# Reading a minibinder's interface with a cyclic nucleotide-binding domain protein

The target is a cyclic nucleotide-binding domain-containing protein from Prevotellaceae, possibly just one domain of it: MLNLYEKLQASPLFNGLTSDNLTQIIGQTRFSFSKYEPHQIIKKEGDACRELTLLINGTLTRKTAADDRSYSVEETEEAPYVMQPERFFGLTQSYSSDFTAMTVCDTLSISKDDVMRLSDEFIIFRLNLVGIVSTVAQKAQRNAWRTFKDDTHGRIIGFLRSHVMKPSGPKTVRIKMTRLASETGESRLKISEELNRLQDNGLLSFSRGIITIPSFEKLMRES

The starting minibinder has 63 residues: MTEEEAERVFRLAIAFAEYGIEVGPPKGNKIEVEVPKTKDPKVQEEMRRLFPSDKYELIFLPN

Co-folded model of the target and the binder:
Amino acid sequence: MLNLYEKLQASPLFNGLTSDNLTQIIGQTRFSFSKYEPHQIIKKEGDACRELTLLINGTLTRKTAADDRSYSVEETEEAPYVMQPERFFGLTQSYSSDFTAMTVCDTLSISKDDVMRLSDEFIIFRLNLVGIVSTVAQKAQRNAWRTFKDDTHGRIIGFLRSHVMKPSGPKTVRIKMTRLASETGESRLKISEELNRLQDNGLLSFSRGIITIPSFEKLMRES
Amino acid sequence: MTEEEAERVFRLAIAFAEYGIEVGPPKGNKIEVEVPKTKDPKVQEEMRRLFPSDKYELIFLPN
Repeated sequence: MLNLYEKLQASPLFNGLTSDNLTQIIGQTRFSFSKYEPHQIIKKEGDACRELTLLINGTLTRKTAADDRSYSVEETEEAPYVMQPERFFGLTQSYSSDFTAMTVCDTLSISKDDVMRLSDEFIIFRLNLVGIVSTVAQKAQRNAWRTFKDDTHGRIIGFLRSHVMKPSGPKTVRIKMTRLASETGESRLKISEELNRLQDNGLLSFSRGIITIPSFEKLMRES
Repeated sequence: MTEEEAERVFRLAIAFAEYGIEVGPPKGNKIEVEVPKTKDPKVQEEMRRLFPSDKYELIFLPN
């Protein structure tokens, strides 16, 4: 079992910091700890990003909805996990997803002022934060230029791939067949036929506007 | 603050995280611990035992 220092050093924010660095950080920084029971909301879309929050134990679900709220994608994230550090600065400093405890979750939070001070004093912490944010930007740009085959399968896969934050793990997509048809530019019949084919192959299940994907990586690999 | 002291206070903070514990920054030679979510005197008494006043400044906030 990893001790607390080893758990923190495994996280993206504290990776590469020595035990002495981490002790100095703890000795000058205010840390807020919270526990969430399953199904409790940790952060809601629109909440101000006043603290940088790290999931240190447990598994949460991240739900992201379309701008008009007509469809959503749920994904899981396991500790250690930093909740939307890319929303901590810039033009829009609010969460863009809902974060809900799936298991018992423990979180650790650091105020924006302390994040800025740590970034000034500890170059590795600053590089970690810049690296995390930069990686999010790079993935978003790559997604914007990704292409898919121009057939019903490719259009469905393209829609799904463009709406997940990570290309692995279970996904739950809540979308009406009429909206999926509209988003993909395919008829409802073609959509239904392809979803049935994917379901028959064990890659997803769908019923009543819910598409359940047990393993996104398997769906991508066998598509 | 030593690595052992930091590990201990974070371990205790996680153990009592259901009460919304805030740890630090240290004030002088004492580690500040604020606890906003408990009114239960038995829980408060246990915390006073685990966060002794020679090393900690333990503060229970009104809800």

The site on the target combines helical residues, including Leu4, Tyr5 and Ile26, a loop carrying Arg30, and a strand running from Phe31 to Lys35, with Asp106 and Leu108 nearby. All structures and outcomes here come from computer predictions, not measurements.

Each variant is compared with the best design so far, called the reference. Residues belong to the binder unless assigned to the target.

## The hydrophobic patch and the target's Arg30 loop

Gly20 grazes target Phe33, and Glu34 forms a salt bridge with target Arg30. Is Gly20Pro + Glu34Lys likely to make the binder stickier? No, it is predicted to be far less sticky, and no reliable binding arrangement emerges. Proline may strain the loop, or lysine may repel the arginine.

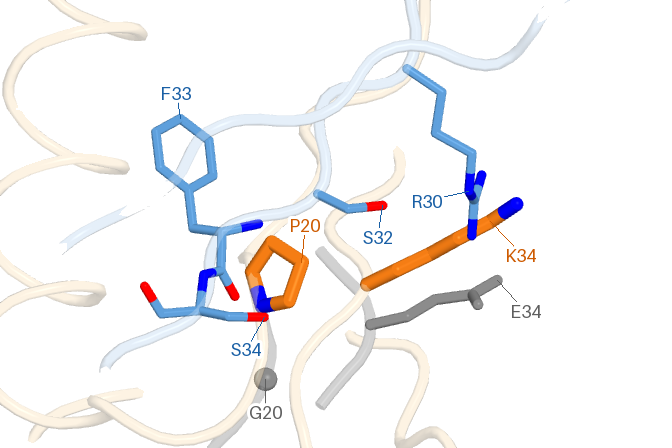
Gly20Pro + Glu34Lys is overlaid on the earlier pose, with old side chains gray, new ones orange, and target Arg30, Ser32, Phe33 and Ser34 blue. The close-ups each come from a single predicted structure, whose polar contacts are dashed; the text follows the consensus of the predictions, so the two can differ.

In the first helix, Phe10 nestles among target Leu4, Ile26, Phe31, Phe33 and Leu108, while Ala13 rests on target Phe33. Which direction does binding move with Phe10Met + Ala13Leu? Sharply downward, by prediction, and the binder's placement becomes uncertain. Leucine may be too bulky for the alanine's space, though this pair alone cannot assign blame.

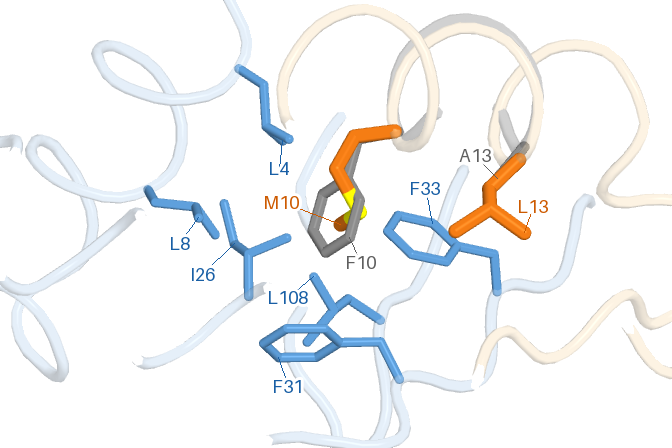
Phe10Met + Ala13Leu is shown with target Leu4, Ile26, Phe31, Phe33 and Leu108.

Ala13 leans on target Phe33, and the loop residue Pro26 on target Gly27. Where does Ala13Thr + Pro26His stand? Far behind the reference in computed binding, with no dependable fit. Branched threonine could crowd the aromatic ring, and losing proline could loosen the loop.

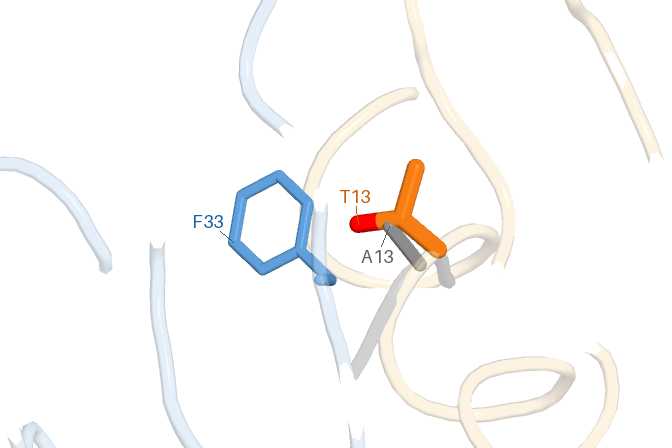
Ala13Thr is shown beside target Phe33.

Arg11 in the helix only brushes target Leu4, while the backbone of Gly24, in the first strand, hydrogen-bonds to target Arg30. Does binding go down after Arg11Glu + Gly24Phe? No, it is predicted to go up, and this variant becomes the reference.

Glu11 has no lasting target contact, but Phe24 lies against target Arg30. Glu22 gains a hydrogen bond to target Ser32, Pro25 shifts from target Arg30 to Thr29, and Glu32 and Glu34 lose their salt bridges to that arginine. An aromatic ring suits arginine's flat surface and may repay those losses, although Glu11 could also contribute.

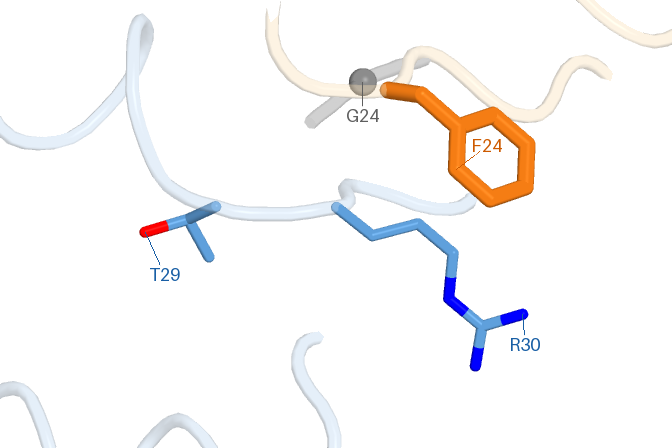
Gly24Phe is shown with target Thr29 and Arg30.

## The first helix and the paired strand

Phe10 fills the hydrophobic patch, and Glu18, in the loop after the helix, touches target Lys35. If Phe10Leu + Glu18Asp were the only difference, would binding remain the same? No, it would be expected to fall steeply.

Leu10 picks up target Tyr5 but loses target Phe33 and Leu108. Asp18 keeps its contact but sits near target Glu37, a like charge. Glu11 and Ile14 gain contacts, while Val23 leaves target Phe33 and the Glu22 hydrogen bond disappears. Leucine's shorter reach and charge repulsion are both plausible causes.

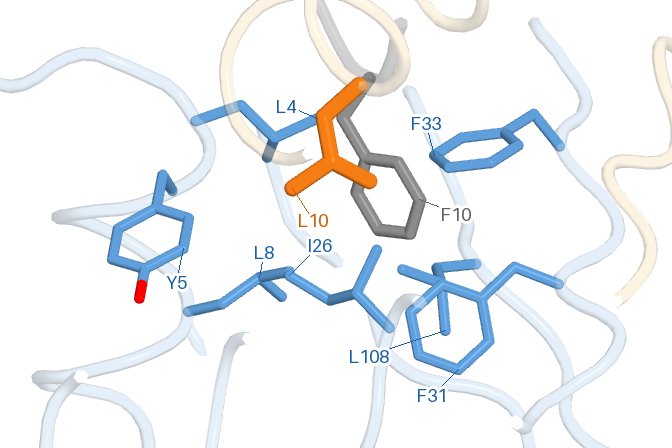
Phe10Leu is shown among target Leu4, Tyr5, Ile26, Phe31, Phe33 and Leu108.

Thr2, near the chain's start, scarcely reaches target Thr23, and Phe24 covers target Arg30. Is Thr2Ser + Phe24Trp likely to make the binder stickier? No, the prediction is less sticky. Ser2 remains marginal and Trp24 still meets the arginine, but Glu22 loses both its salt bridge to target Arg30 and its hydrogen bond to target Ser32. The larger ring may disturb these polar neighbours.

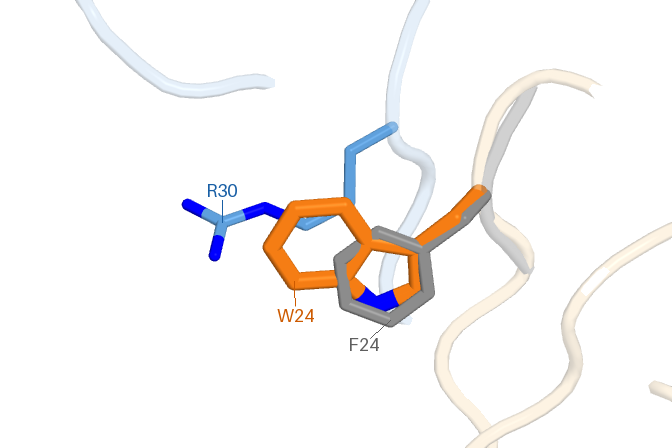
Phe24Trp is shown next to target Arg30.

Glu7 in the helix touches target Tyr5, and the loop residue Ile21 shares a backbone hydrogen bond with target Phe33. Which way does binding move with Glu7Trp + Ile21Leu? Downward, as modelled.

Leu21 keeps the backbone bond, and Trp7 spreads across target Leu4, Tyr5, Leu8, Leu22 and Ile26. Phe10 gains target Leu8, while Glu3 loses target Tyr5. These contacts do not readily explain the decline: touching more of the target need not help.

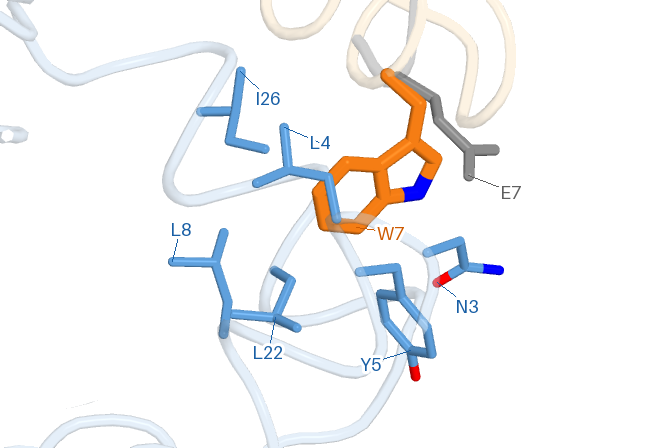
Glu7Trp is shown with target Leu4, Tyr5, Leu8, Leu22 and Ile26.

Phe10 still occupies the patch, and Ile21 pairs with the backbone of target Phe33. Where does Phe10Met + Ile21Val stand? Ahead of the reference in predicted binding, so both swaps carry forward.

Met10 keeps target Leu4, Ile26, Phe31 and Phe33 but loses Leu108, and Val21 preserves the backbone bond. Ile14 gains target Leu4, while Glu3 comes near the like charge of target Asp20. Flexible methionine may fit the patch more comfortably, or compact valine may ease the pairing. The earlier setback with Met10 now points more toward its companion, Leu13.

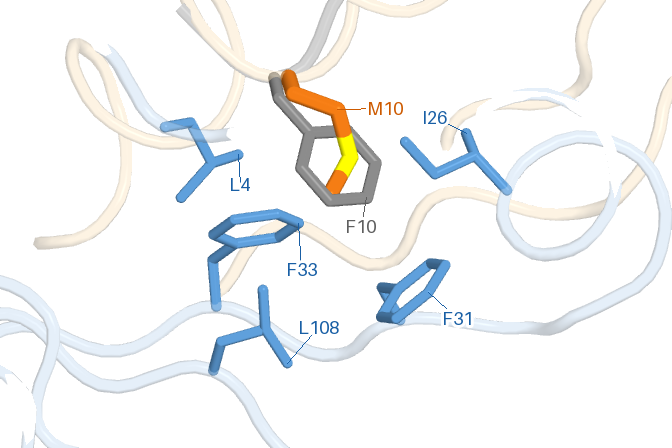
Phe10Met is shown among target Leu4, Ile26, Phe31, Phe33 and Leu108.

Met10 now sits in the patch, while Val23 in the strand bonds to the backbone of target Phe31 and touches target Phe33. Does binding go down after Met10Phe + Val23Ile? Yes, predicted binding drops a long way. Both new residues keep the same partners, so the contacts offer no explanation. Added bulk on both sides of target Phe33 is one possibility.

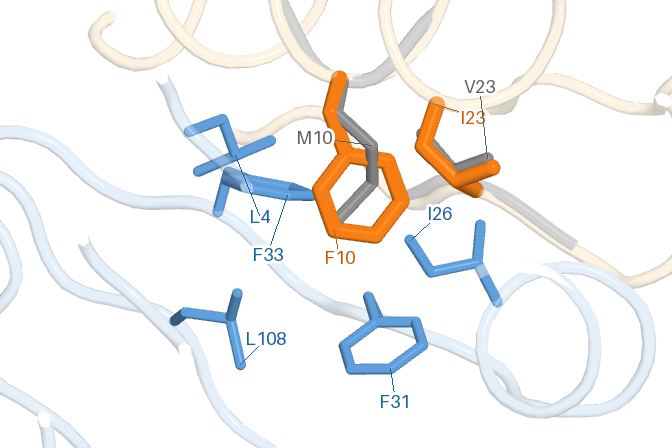
Met10Phe + Val23Ile is shown with target Leu4, Ile26, Phe31, Phe33 and Leu108.

## The helix ends and neighbouring loops

Glu3 rests on target Tyr5 near target Asp20, while Phe16, at the helix's other end, has no regular target partner. With only Glu3Arg + Phe16Tyr changed, would binding remain the same? No, it is computed to decrease greatly. Arg3 touches target Tyr5 and Ser19 and removes the like-charge pairing, and Tyr16 stays off the target. Nothing in these contacts accounts for the loss.

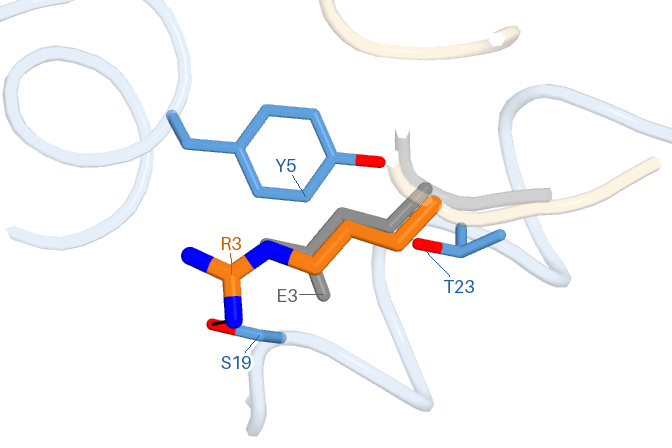
Glu3Arg is shown with target Tyr5, Ser19 and Thr23.

Glu3 lies against target Tyr5, and Val23 ties the strand to target Phe31 and Phe33. Is Glu3Tyr + Val23Asp likely to make the binder stickier? No, it is expected to be much less sticky, and no convincing complex forms. Placing a charge against a hydrophobic surface is probably costly, although the tyrosine may share responsibility.

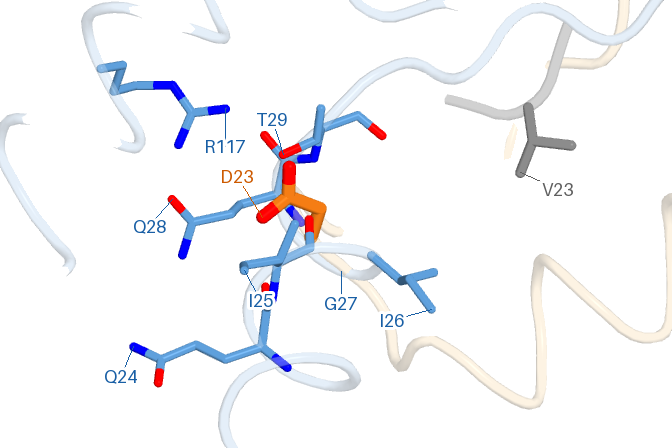
Val23Asp is overlaid on the earlier pose, with target Gln24 through Thr29 and Arg117 drawn.

Ala17, just past the helix, touches target Phe33 and Ser34 and bonds to the backbone of target Lys35. Pro25 lies along target Gly27, Gln28 and Thr29. Which direction does binding take with Ala17Trp + Pro25Leu? Steeply downward in the prediction, which leaves the binder without a settled position. Tryptophan may overfill a tight spot, and leucine lacks proline's loop-shaping ring.

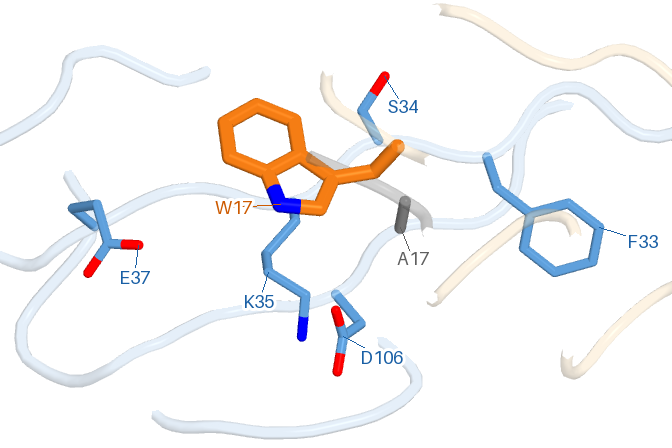
Ala17Trp is shown with target Phe33, Ser34, Lys35, Glu37 and Asp106.

Ala13 still meets target Phe33, and Pro26 target Gly27. Where does Ala13Leu + Pro26Gln stand? Far behind the reference in modelled binding, with no trustworthy placement. Each enlargement of residue 13 has gone this way, which suggests crowding, although each comes with a second swap.

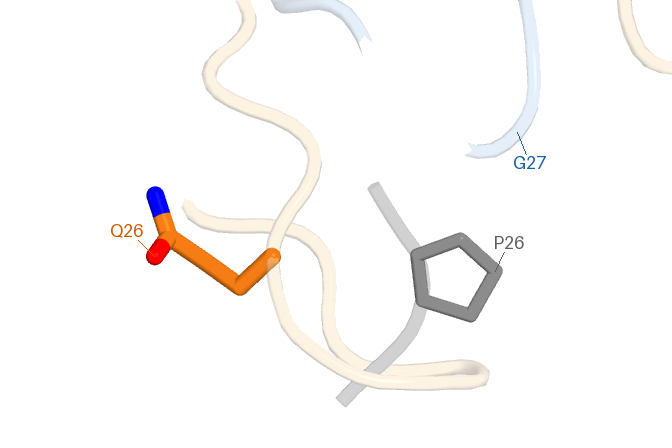
Pro26Gln is overlaid on the earlier pose beside target Gly27.

Ala13 and Ala17 both present methyl groups to target Phe33. Does binding go down after Ala13Gly + Ala17Ser? No, it is predicted to rise, and this variant becomes the reference.

Gly13 only skims the ring. Ser17 keeps the alanine's contacts and adds a hydrogen bond to target Asp106. Ala6 gains target Thr23, Met10 gains target Leu108, and Ile14 gains target Asp106. Removing a methyl group may let the helix settle closer while the small hydroxyl finds a polar partner, but the two effects cannot be separated.

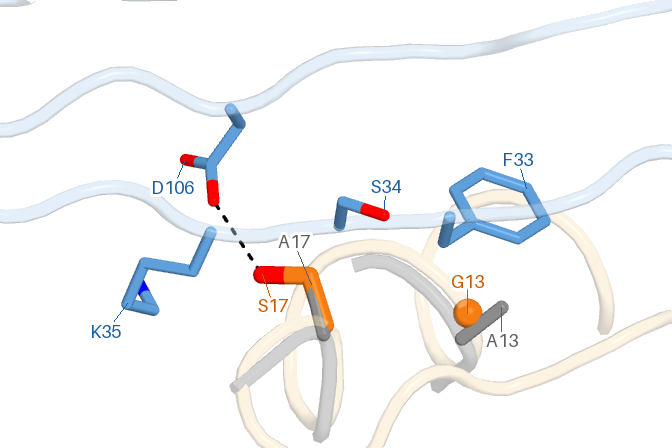
Ala13Gly + Ala17Ser is shown with target Phe33, Ser34, Lys35 and Asp106.

## The rim around the target's Tyr5

Thr2 grazes target Thr23, and Glu7 leans on target Tyr5. If Thr2His + Glu7Leu were the only difference, would binding remain the same? Yes, predicted binding is about the same, and the reference stays. His2 remains marginal, while Leu7 touches target Asn3 as well as Tyr5. This edge seems to offer little reward for extra hydrophobic surface.

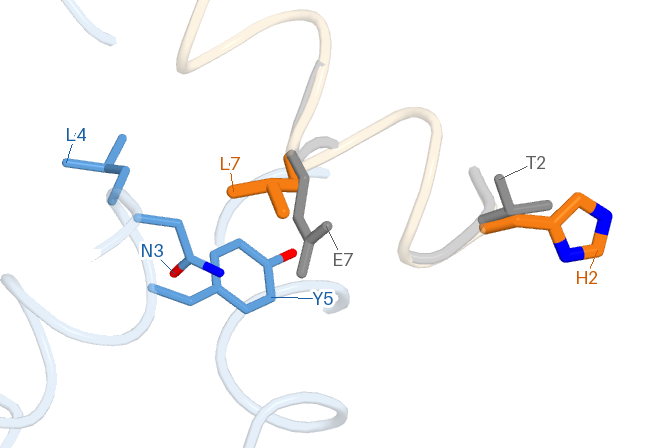
Thr2His + Glu7Leu is shown with target Asn3, Leu4 and Tyr5.

Glu3 touches target Tyr5, while Met47 in the second helix makes no consistent target contact. Is Glu3Arg + Met47Leu likely to make the binder stickier? No, it is predicted to be less sticky.

Arg3 keeps target Tyr5 and hydrogen-bonds to target Ser19, and Leu47 stays away from the interface. Ala6 trades target Thr23 for Tyr5, Glu11 meets target Asn3, and Glu7 approaches the like charge of target Glu6. A shifted helix may outweigh the new bond, or Leu47 may alter the binder's own packing.

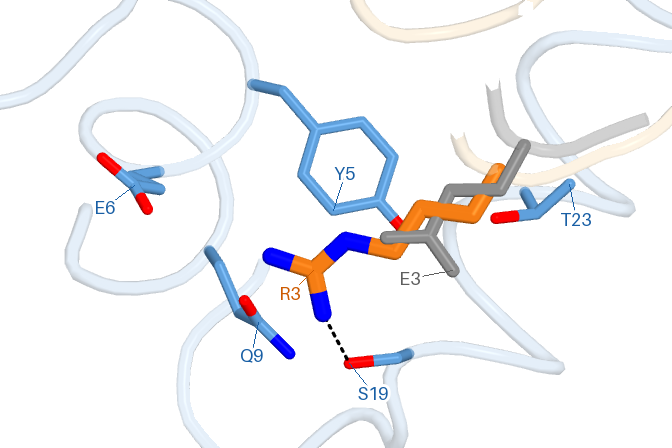
Glu3Arg is shown with target Tyr5, Glu6, Gln9, Ser19 and Thr23.

## The whole interface

The best design carries Phe10Met + Arg11Glu + Ala13Gly + Ala17Ser + Ile21Val + Gly24Phe. Its interface is modelled with confidence, and its predicted binding is far better than the starting design's.

Its sequence is: MTEEEAERVMELGIAFSEYGVEVFPPKGNKIEVEVPKTKDPKVQEEMRRLFPSDKYELIFLPN

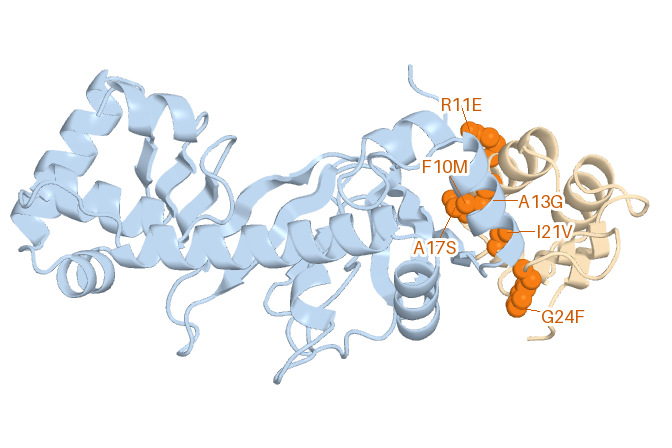
The final complex shows the target in pale blue and the binder in pale orange, with side chains that differ from the start as orange spheres.

The predictions favor a binder that pairs its backbone with the target's strand, through residues 17, 21 and 23, and lays a helix over the neighbouring hydrophobic patch. Since the swaps come in pairs, the preference at any single position is an inference.

In the helix, the favored combination has flexible, hydrophobic methionine at 10, isoleucine at 14 and minimal bulk at 13, followed by a small hydrogen-bond donor at 17 for target Asp106. Along the strand, it has compact valines at 21 and 23, with Glu22 and Phe24 engaging target Arg30 and prolines retained at 25 and 26.

The predictions count against variants with larger residues at 13 or 23, a charge at 23, leucine at 10, arginine at 3, or tryptophan at 7, 17 or 24. Overall, they favor a close, uncrowded fit around target Phe33 over extra contacts at the rim.